# Designing a minibinder for a DUF3889 domain protein

The target is a DUF3889 domain-containing protein from Paenibacillus beijingensis.

Target sequence: MLIWAVPALWAVPSISSAEPSYARFGRIAVKETIAKYGAEVVDYRYDGRFPLPDDMAEERFRLWLRKENREFGVTVHMTIVPSTNRLVSIRWESGTS

Starting binder: NLEEVIERLKEMMKEYGMTEEKREEVLKLLREKGVENYKEVIEELRKRFSERGQGLVDIVEPFLREVEAQ

This is the structural model for those sequences.
């Protein structure tokens, strides 16, 4: 006995007008970090999104910067509300470890 | 079209704080190879950029991949 099953195919909508949240937060992280330190970006790394209490999350970025012949790293900690994609706060930590 | 892609990429690279020299290198390769050959653009950028610059290439790659798929 042959049973034909047609798999449900659904097209994933193109989100050309909506960017991934990490890209938006990445641009904010870079812009605010450049403003804070007055430095050029040598390298950039996204570490991921980490859960926090109270339905919040942290987006974490590592930036390598150069100013006046000195390279140094900072880690950018961005607290967000995932359900609304709203930025709550930014904190900088010295180093990229 | 290509010029529209170049302008969008240029603005993105400025927002990520890339130096003018690196931005121009990316745009020159994109003009030479075209969006349809973005994998070759990315491969060449990884060769030209140092170990410390690979994270910057990682920002450019998904942009070009998405644009090429459109």
């Amino acid at each position: 006995m042959l049973i034909w099953a047609v798999p449900a195919l659904w097209a994933v909508p193109s989100i050309s007008s909506a960017e991934p949240s990490y890209a938006r937060f990445g641009r904010i992280a870079v812009k605010e970090t450049i403003a804070k330190y007055g430095a050029e970006v040598v390298d950039y790394r996204y570490d991921g999104r980490f859960p926090l209490p109270d339905d919040m999350a942290e987006e974490r970025f590592r930036l390598w910067l150069r100013k006046e012949n000195r390279e140094f790293g900072v880690t950018v900690h961005m607290t967000i509300v995932p359900s609304t994609n709203r930025l709550v706060s930014i904190r900088w930590e010295s180093g990229t470890s | 079209n290509l010029e529209e892609v170049i302008e969008r990429l240029k603005e993105m690279m400025k927002e990520y704080g890339m130096t003018e020299e690196k931005r121009e290198e990316v745009l020159k390769l994109l003009r030479e190879k075209g969006v349809e050959n973005y994998k070759e653009v990315i491969e060449e950028l990884r060769k030209r950029f140092s170990e410390r610059g690979q994270g910057l290439v990682d920002i450019v790659e998904p942009f070009l991949r998405e644009v090429e798929a459109q």

Every structure and binding outcome here is a computer prediction, not a measurement.

## 1. Positions 16, 53 and 54

The first candidate changes the binder's Y to F at position 16, G to R at 53 and Q to N at 54. Predicted affinity falls. Neither it nor the starting design docks convincingly, so contacts cannot explain the difference. The starting design remains the parent sequence.

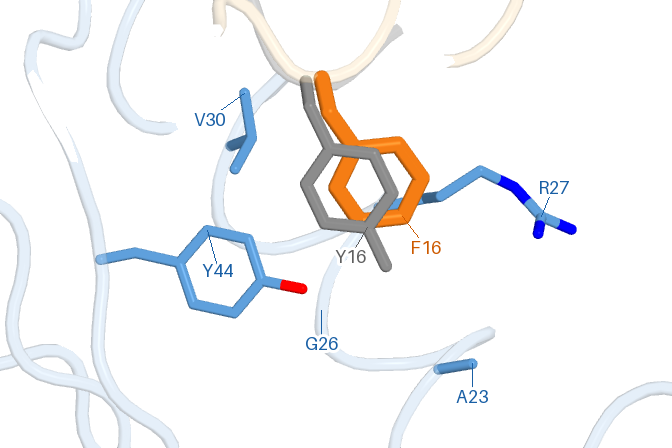
Y to F at position 16 near target A23, G26, R27, V30 and Y44, with the old side chain gray, the new one orange and target residues blue. Here and below, any dashes link polar atoms that lie close in one sampled model; a bond that most other predictions lack is treated as absent in the text.

## 2. Positions 16, 52 and 59

With Y to V at position 16, R to I at 52 and I to Y at 59, predicted affinity is lower. Hydrophobic bulk shifts among the first helix, a loop and the fourth helix, but there is no reliable pose to interpret.

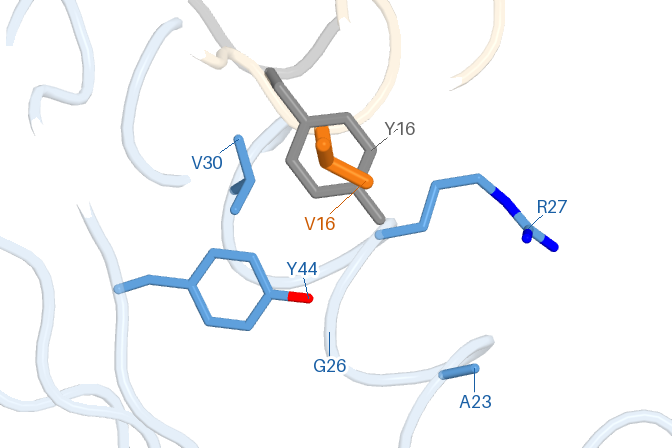
Y to V at position 16, with target A23, G26, R27, V30 and Y44.

## 3. Positions 16, 51 and 54

This candidate combines Y to F at position 16, E to A at 51 and Q to E at 54. Predicted affinity falls. Removing the ring's hydroxyl and moving a negative charge along the loop still leaves the binding mode unresolved.

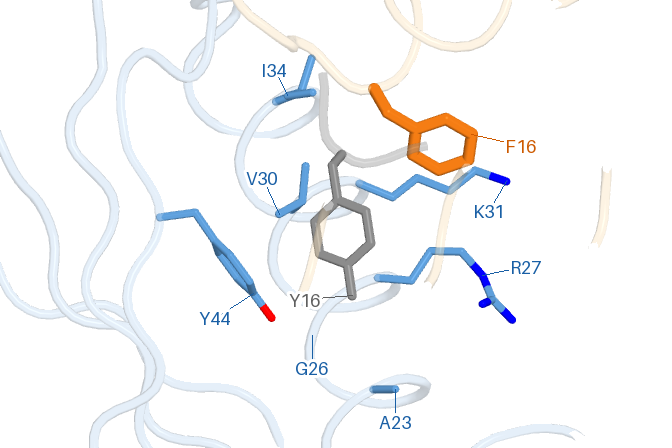
Y to F at position 16 beside target R27, V30, K31, I34 and Y44.

## 4. Positions 16 and 62

The mutations are Y to W at position 16 and P to Q at 62. Predicted affinity rises sharply, and this becomes the parent sequence.

A well-defined complex appears, with binder W16, on the first helix, lying against target G26, R27, V30 and Y44. Glycine leaves room on a helix surface, and the broad indole plausibly fills it better than a single ring. Binder Q62 makes no consistent contact, so W16 is the likelier cause, though removing a proline could also steady the fourth helix.

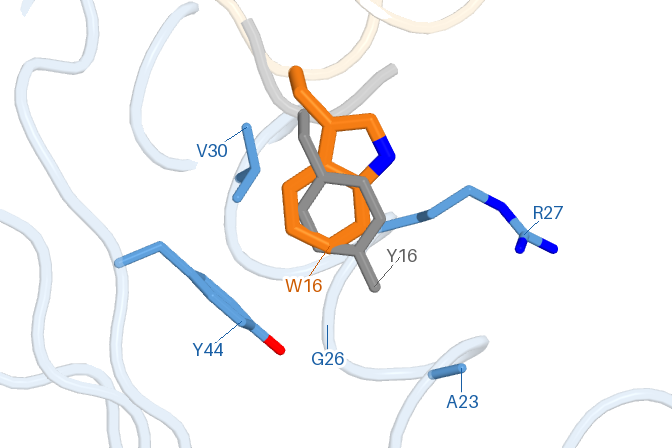
Y to W at position 16 among target A23, G26, R27, V30 and Y44.

## 5. Positions 17 and 56

Next come G to V at position 17 and L to Q at 56. Predicted affinity is much lower, and the defined pose is lost.

In the parent, binder G17 shares a main-chain hydrogen bond with target V41, while binder L56 rests on the target's V41–D43 strand and hydrogen bonds to D43 through its backbone. Branched valine may distort the loop, and polar glutamine probably covers the strand's valines poorly.

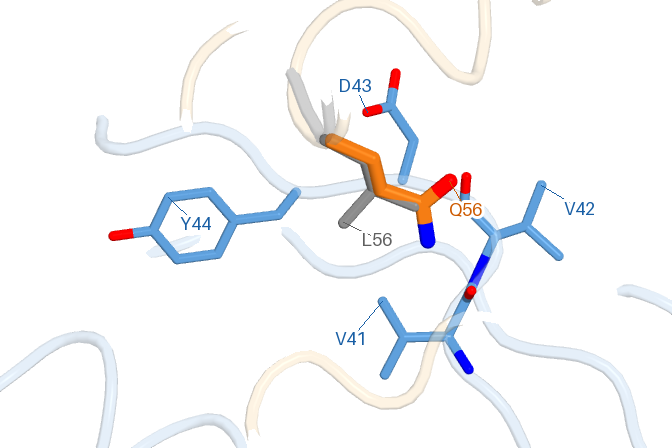
L to Q at position 56, laid onto the parent's pose beside target V41–Y44.

## 6. Positions 20, 52 and 59

Changing E to R at position 20, R to F at 52 and I to A at 59 makes predicted affinity fall steeply.

Binder E20 only grazes target E40 in the parent, but binder R52 leans on target V42, D43 and W64, and binder I59 on target Y44. Alanine gives up packing surface, and rigid phenylalanine may fit poorly; either could explain why docking becomes uncertain.

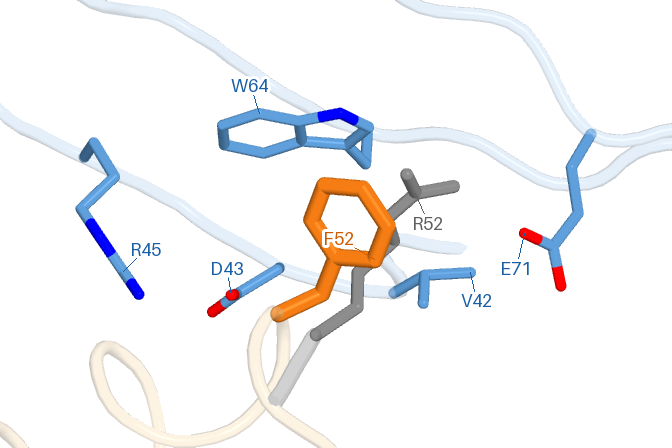
R to F at position 52, overlaid on the parent's pose with target V42, D43, R45, W64 and E71.

## 7. Positions 51 and 55

With E to Y at position 51 and G to V at 55, predicted affinity is far lower.

No dependable pose remains. The parent's E51 just brushes target D43 and R45, whereas its G55, in the fourth helix, makes a backbone hydrogen bond to D43. That close approach may leave no room for valine.

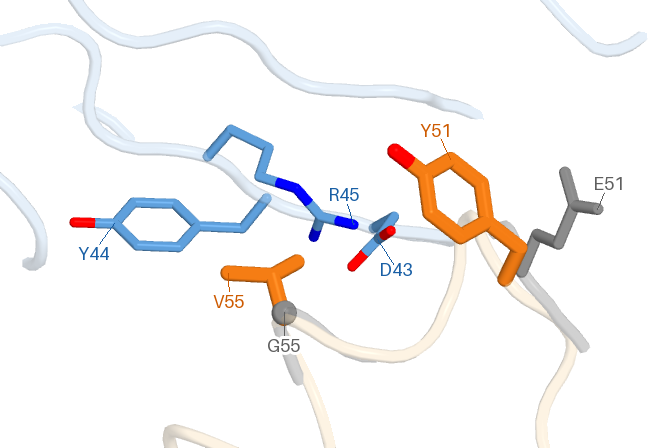
G to V at position 55 and E to Y at 51, placed on the parent's pose near target D43, Y44 and R45.

## 8. Positions 52, 53 and 55

This candidate carries R to H at position 52, G to H at 53 and G to W at 55. Predicted affinity falls a long way.

Both binder glycines offer backbone hydrogen bonds to target D43 in the parent. Rings here probably crowd the strand, while histidine may not reproduce R52's packing. The complex loses its definition.

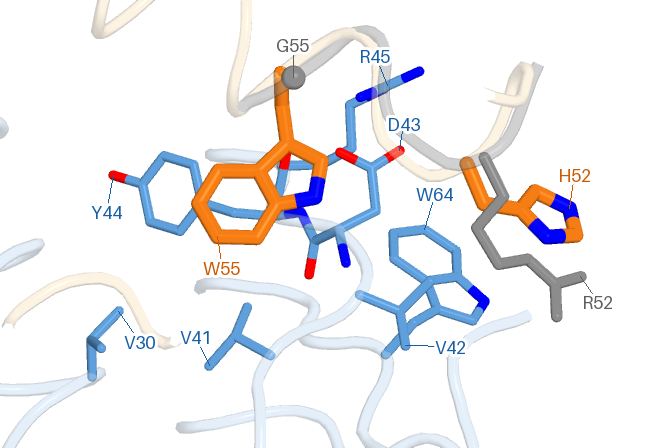
R to H at position 52 and G to W at 55, set on the parent's pose with target V41–R45 and W64.

## 9. Positions 16, 38 and 53

The mutations are W to F at position 16, Y to S at 38 and G to R at 53. Predicted affinity is much lower, with no settled pose.

Phenylalanine would cover less of target G26, R27, V30 and Y44, and arginine may disturb the binder loop's hydrogen bond to target D43. Binder Y38 has no lasting target contact, though shrinking it could loosen the fold.

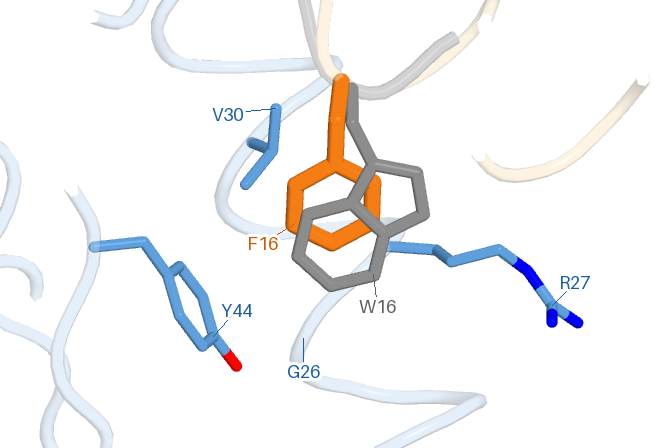
W to F at position 16, with target G26, R27, V30 and Y44.

## 10. Positions 51, 53 and 56

Combining E to Y at position 51, G to K at 53 and L to I at 56, this candidate sees predicted affinity fall heavily.

Docking is again uncertain. Lysine might seem to suit target D43, but the parent binds that residue through G53's backbone, whose geometry may need glycine. Isoleucine stays hydrophobic, yet its earlier branch may sit badly on target V41–D43.

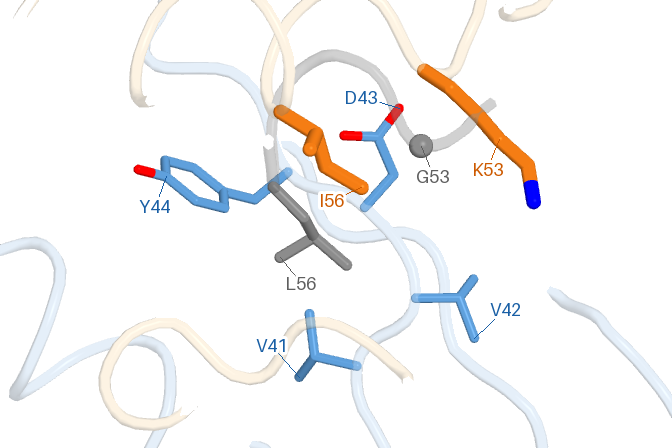
L to I at position 56 and G to K at 53 beside target V41–Y44.

## 11. Positions 18, 51 and 53

After M to I at position 18, E to Y at 51 and G to S at 53, predicted affinity is far lower and the pose unreliable.

Binder M18 and E51 are peripheral in the parent, skimming target V41 and D43/R45 respectively. Even small serine may therefore upset the loop at 53, although the recurring Y51 could also be responsible.

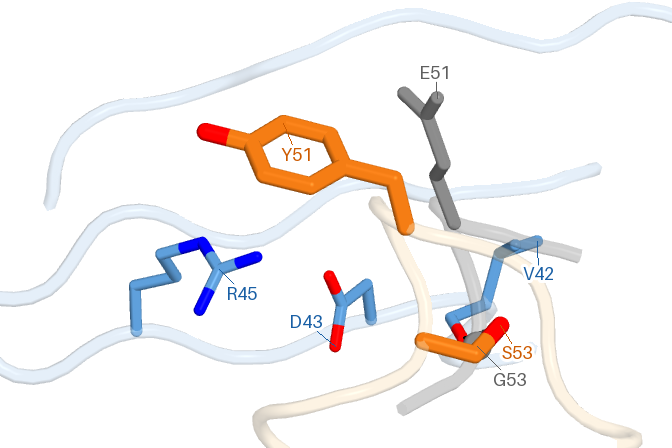
G to S at position 53 and E to Y at 51 near target V42, D43 and R45.

## 12. Positions 51, 55 and 56

Here the binder takes E to D at position 51, G to K at 55 and L to H at 56. Predicted affinity falls sharply, leaving no clear pose.

The parent's G55 and L56 both hydrogen bond to target D43 through the backbone. Lysine may obstruct that approach, and histidine offers target V41 and V42 less hydrophobic surface.

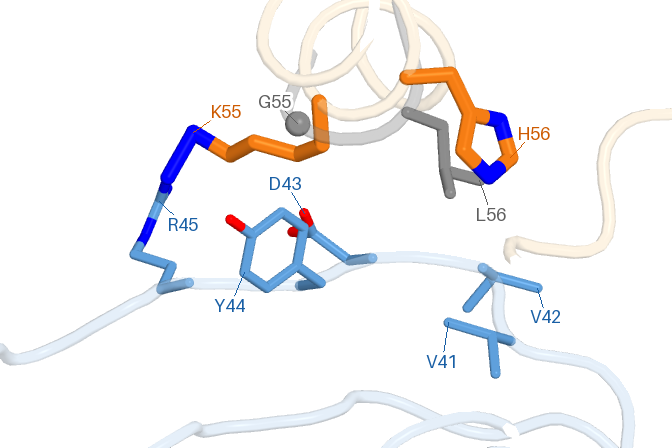
L to H at position 56 and G to K at 55, with target V41–R45.

## 13. Positions 17, 22 and 54

The mutations are G to R at position 17, K to M at 22 and Q to R at 54. Predicted affinity rises, and all three pass into the parent sequence.

Binder R17 keeps the main-chain bond to target V41 and adds packing on target I34, so glycine is dispensable here; a long, unbranched stem seems to suit. Binder R54 makes a backbone hydrogen bond to target D43, which Q54 hardly touched, but brings its charge close to target R45. Binder M22 makes no regular contact. The new contacts apparently outweigh binder R52's lost packing on target D43 and W64.

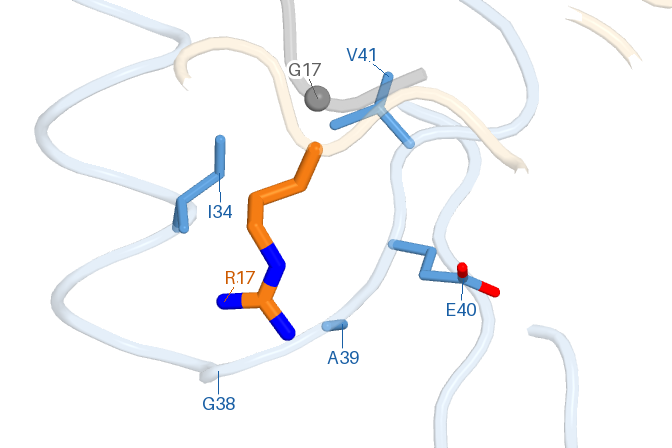
G to R at position 17, with target I34, G38, A39, E40 and V41.

## 14. Positions 52, 54 and 56

With R to Q at position 52, R to Y at 54 and L to Y at 56, predicted affinity is higher, giving a new parent sequence.

Binder Y54 packs against and hydrogen bonds to target R45, replacing a likely repulsion. Binder Y56 extends leucine's coverage of target V41–D43 to Y44, with a backbone bond to D43. Binder Q52 rests on target W64, giving up arginine's contact with V42 and salt bridge to E71.

The pose shifts too. Binder W16 trades target V30 for A23, and binder R17 picks up V30 and nears the like-charged K31. The backbone bonds from binder R17 to target V41 and from binder G53 to target D43 disappear. The tyrosines plausibly drive the gain, but neither is tested alone.

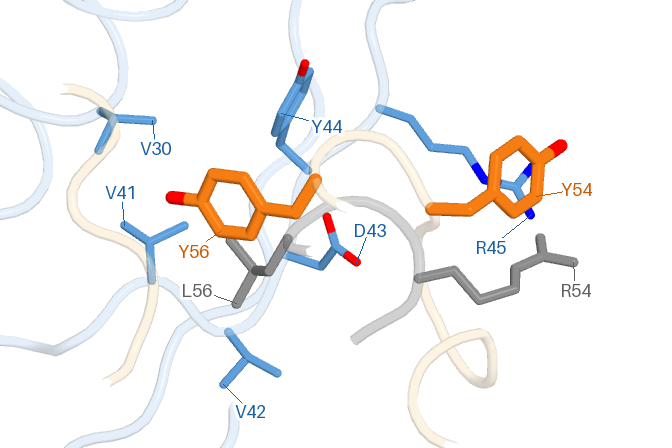
L to Y at position 56 and R to Y at 54, with target V30 and V41–R45.

## 15. Positions 16, 62 and 70

This candidate has W to F at position 16, Q to R at 62 and Q to Y at 70. Predicted affinity is much lower, and docking becomes ambiguous.

The smaller ring again probably underfills W16's site, now target A23, G26, R27 and Y44. Arginine may also disturb binder Q62's fit against the target's A18–P20 loop. Binder Q70 has no persistent contact to lose.

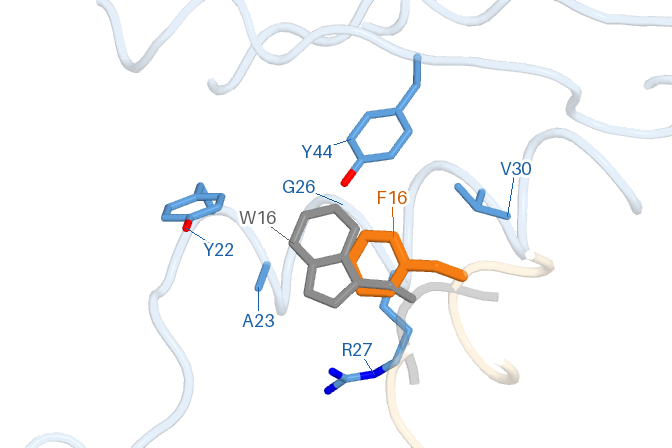
W to F at position 16 among target Y22, A23, G26, R27, V30 and Y44.

## 16. Positions 16, 53 and 66

Following W to V at position 16, G to L at 53 and E to L at 66, predicted affinity falls drastically, with no trustworthy pose.

Valine could hardly span the indole's site, making it the main suspect. Binder G53 now only skims target D43, Y44 and W64, but may still shape the loop, and binder E66 touches target A18.

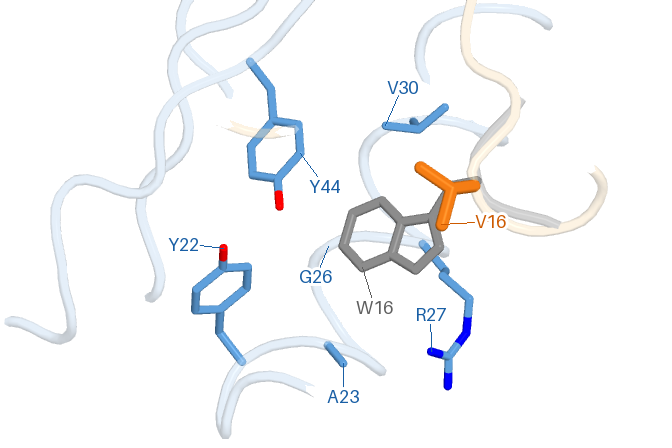
W to V at position 16, laid onto the parent's pose with target A23, G26, R27 and Y44.

## 17. Positions 15, 54 and 66

The mutations are E to I at position 15, Y to E at 54 and E to W at 66. Predicted affinity is far lower, and the binder has no well-defined placement.

Glutamate could pair with target R45, but sacrifices Y54's ring packing and sits near the acidic target D43. Tryptophan may be too bulky where binder E66 meets target A18, and isoleucine removes a charge lightly touching target R27 and K31.

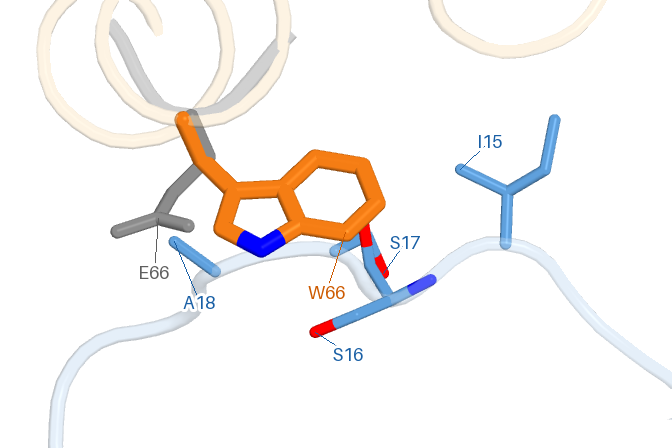
E to W at position 66, overlaid on the parent's pose beside target I15–A18.

## What the target wants

Candidate 14 is the best design, with a confidently modelled interface and much higher predicted affinity than the start.

Final binder: NLEEVIERLKEMMKEWRMTEEMREEVLKLLREKGVENYKEVIEELRKRFSEQGYGYVDIVEQFLREVEAQ

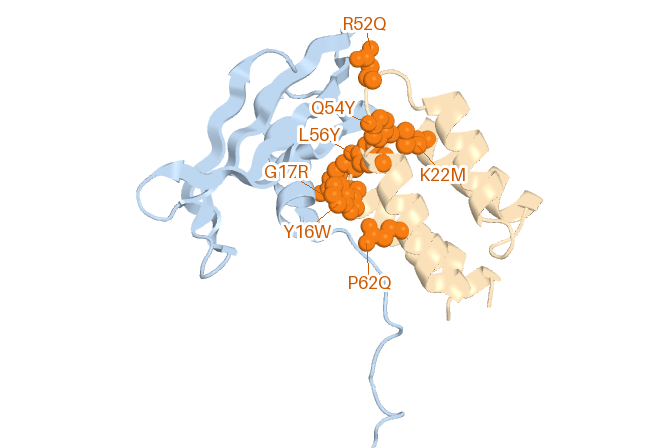
The final complex, with the target pale blue, the binder pale orange and side chains that differ from the start as orange spheres.

The predictions favor tryptophan at binder position 16, against the target helix around G26 and Y44 on the strand. Beside it, a long side chain such as R17 covers target V30, K31 and I34. Along the target's V41–R45 strand, they favor tyrosine at binder 54 for R45, tyrosine at 56 for V41–Y44, and glycine at 55, whose backbone hydrogen bonds to D43 and Y44. Binder Q52 meets target W64, while binder I59, Q62 and E66 line the target's A18–P20 loop.

They argue against shrinking W16, adding side chains at binder 53 or 55, and putting glutamine, histidine or isoleucine at 56. Since mutations always come in groups, these preferences are inferences, firmest where the same pattern recurs.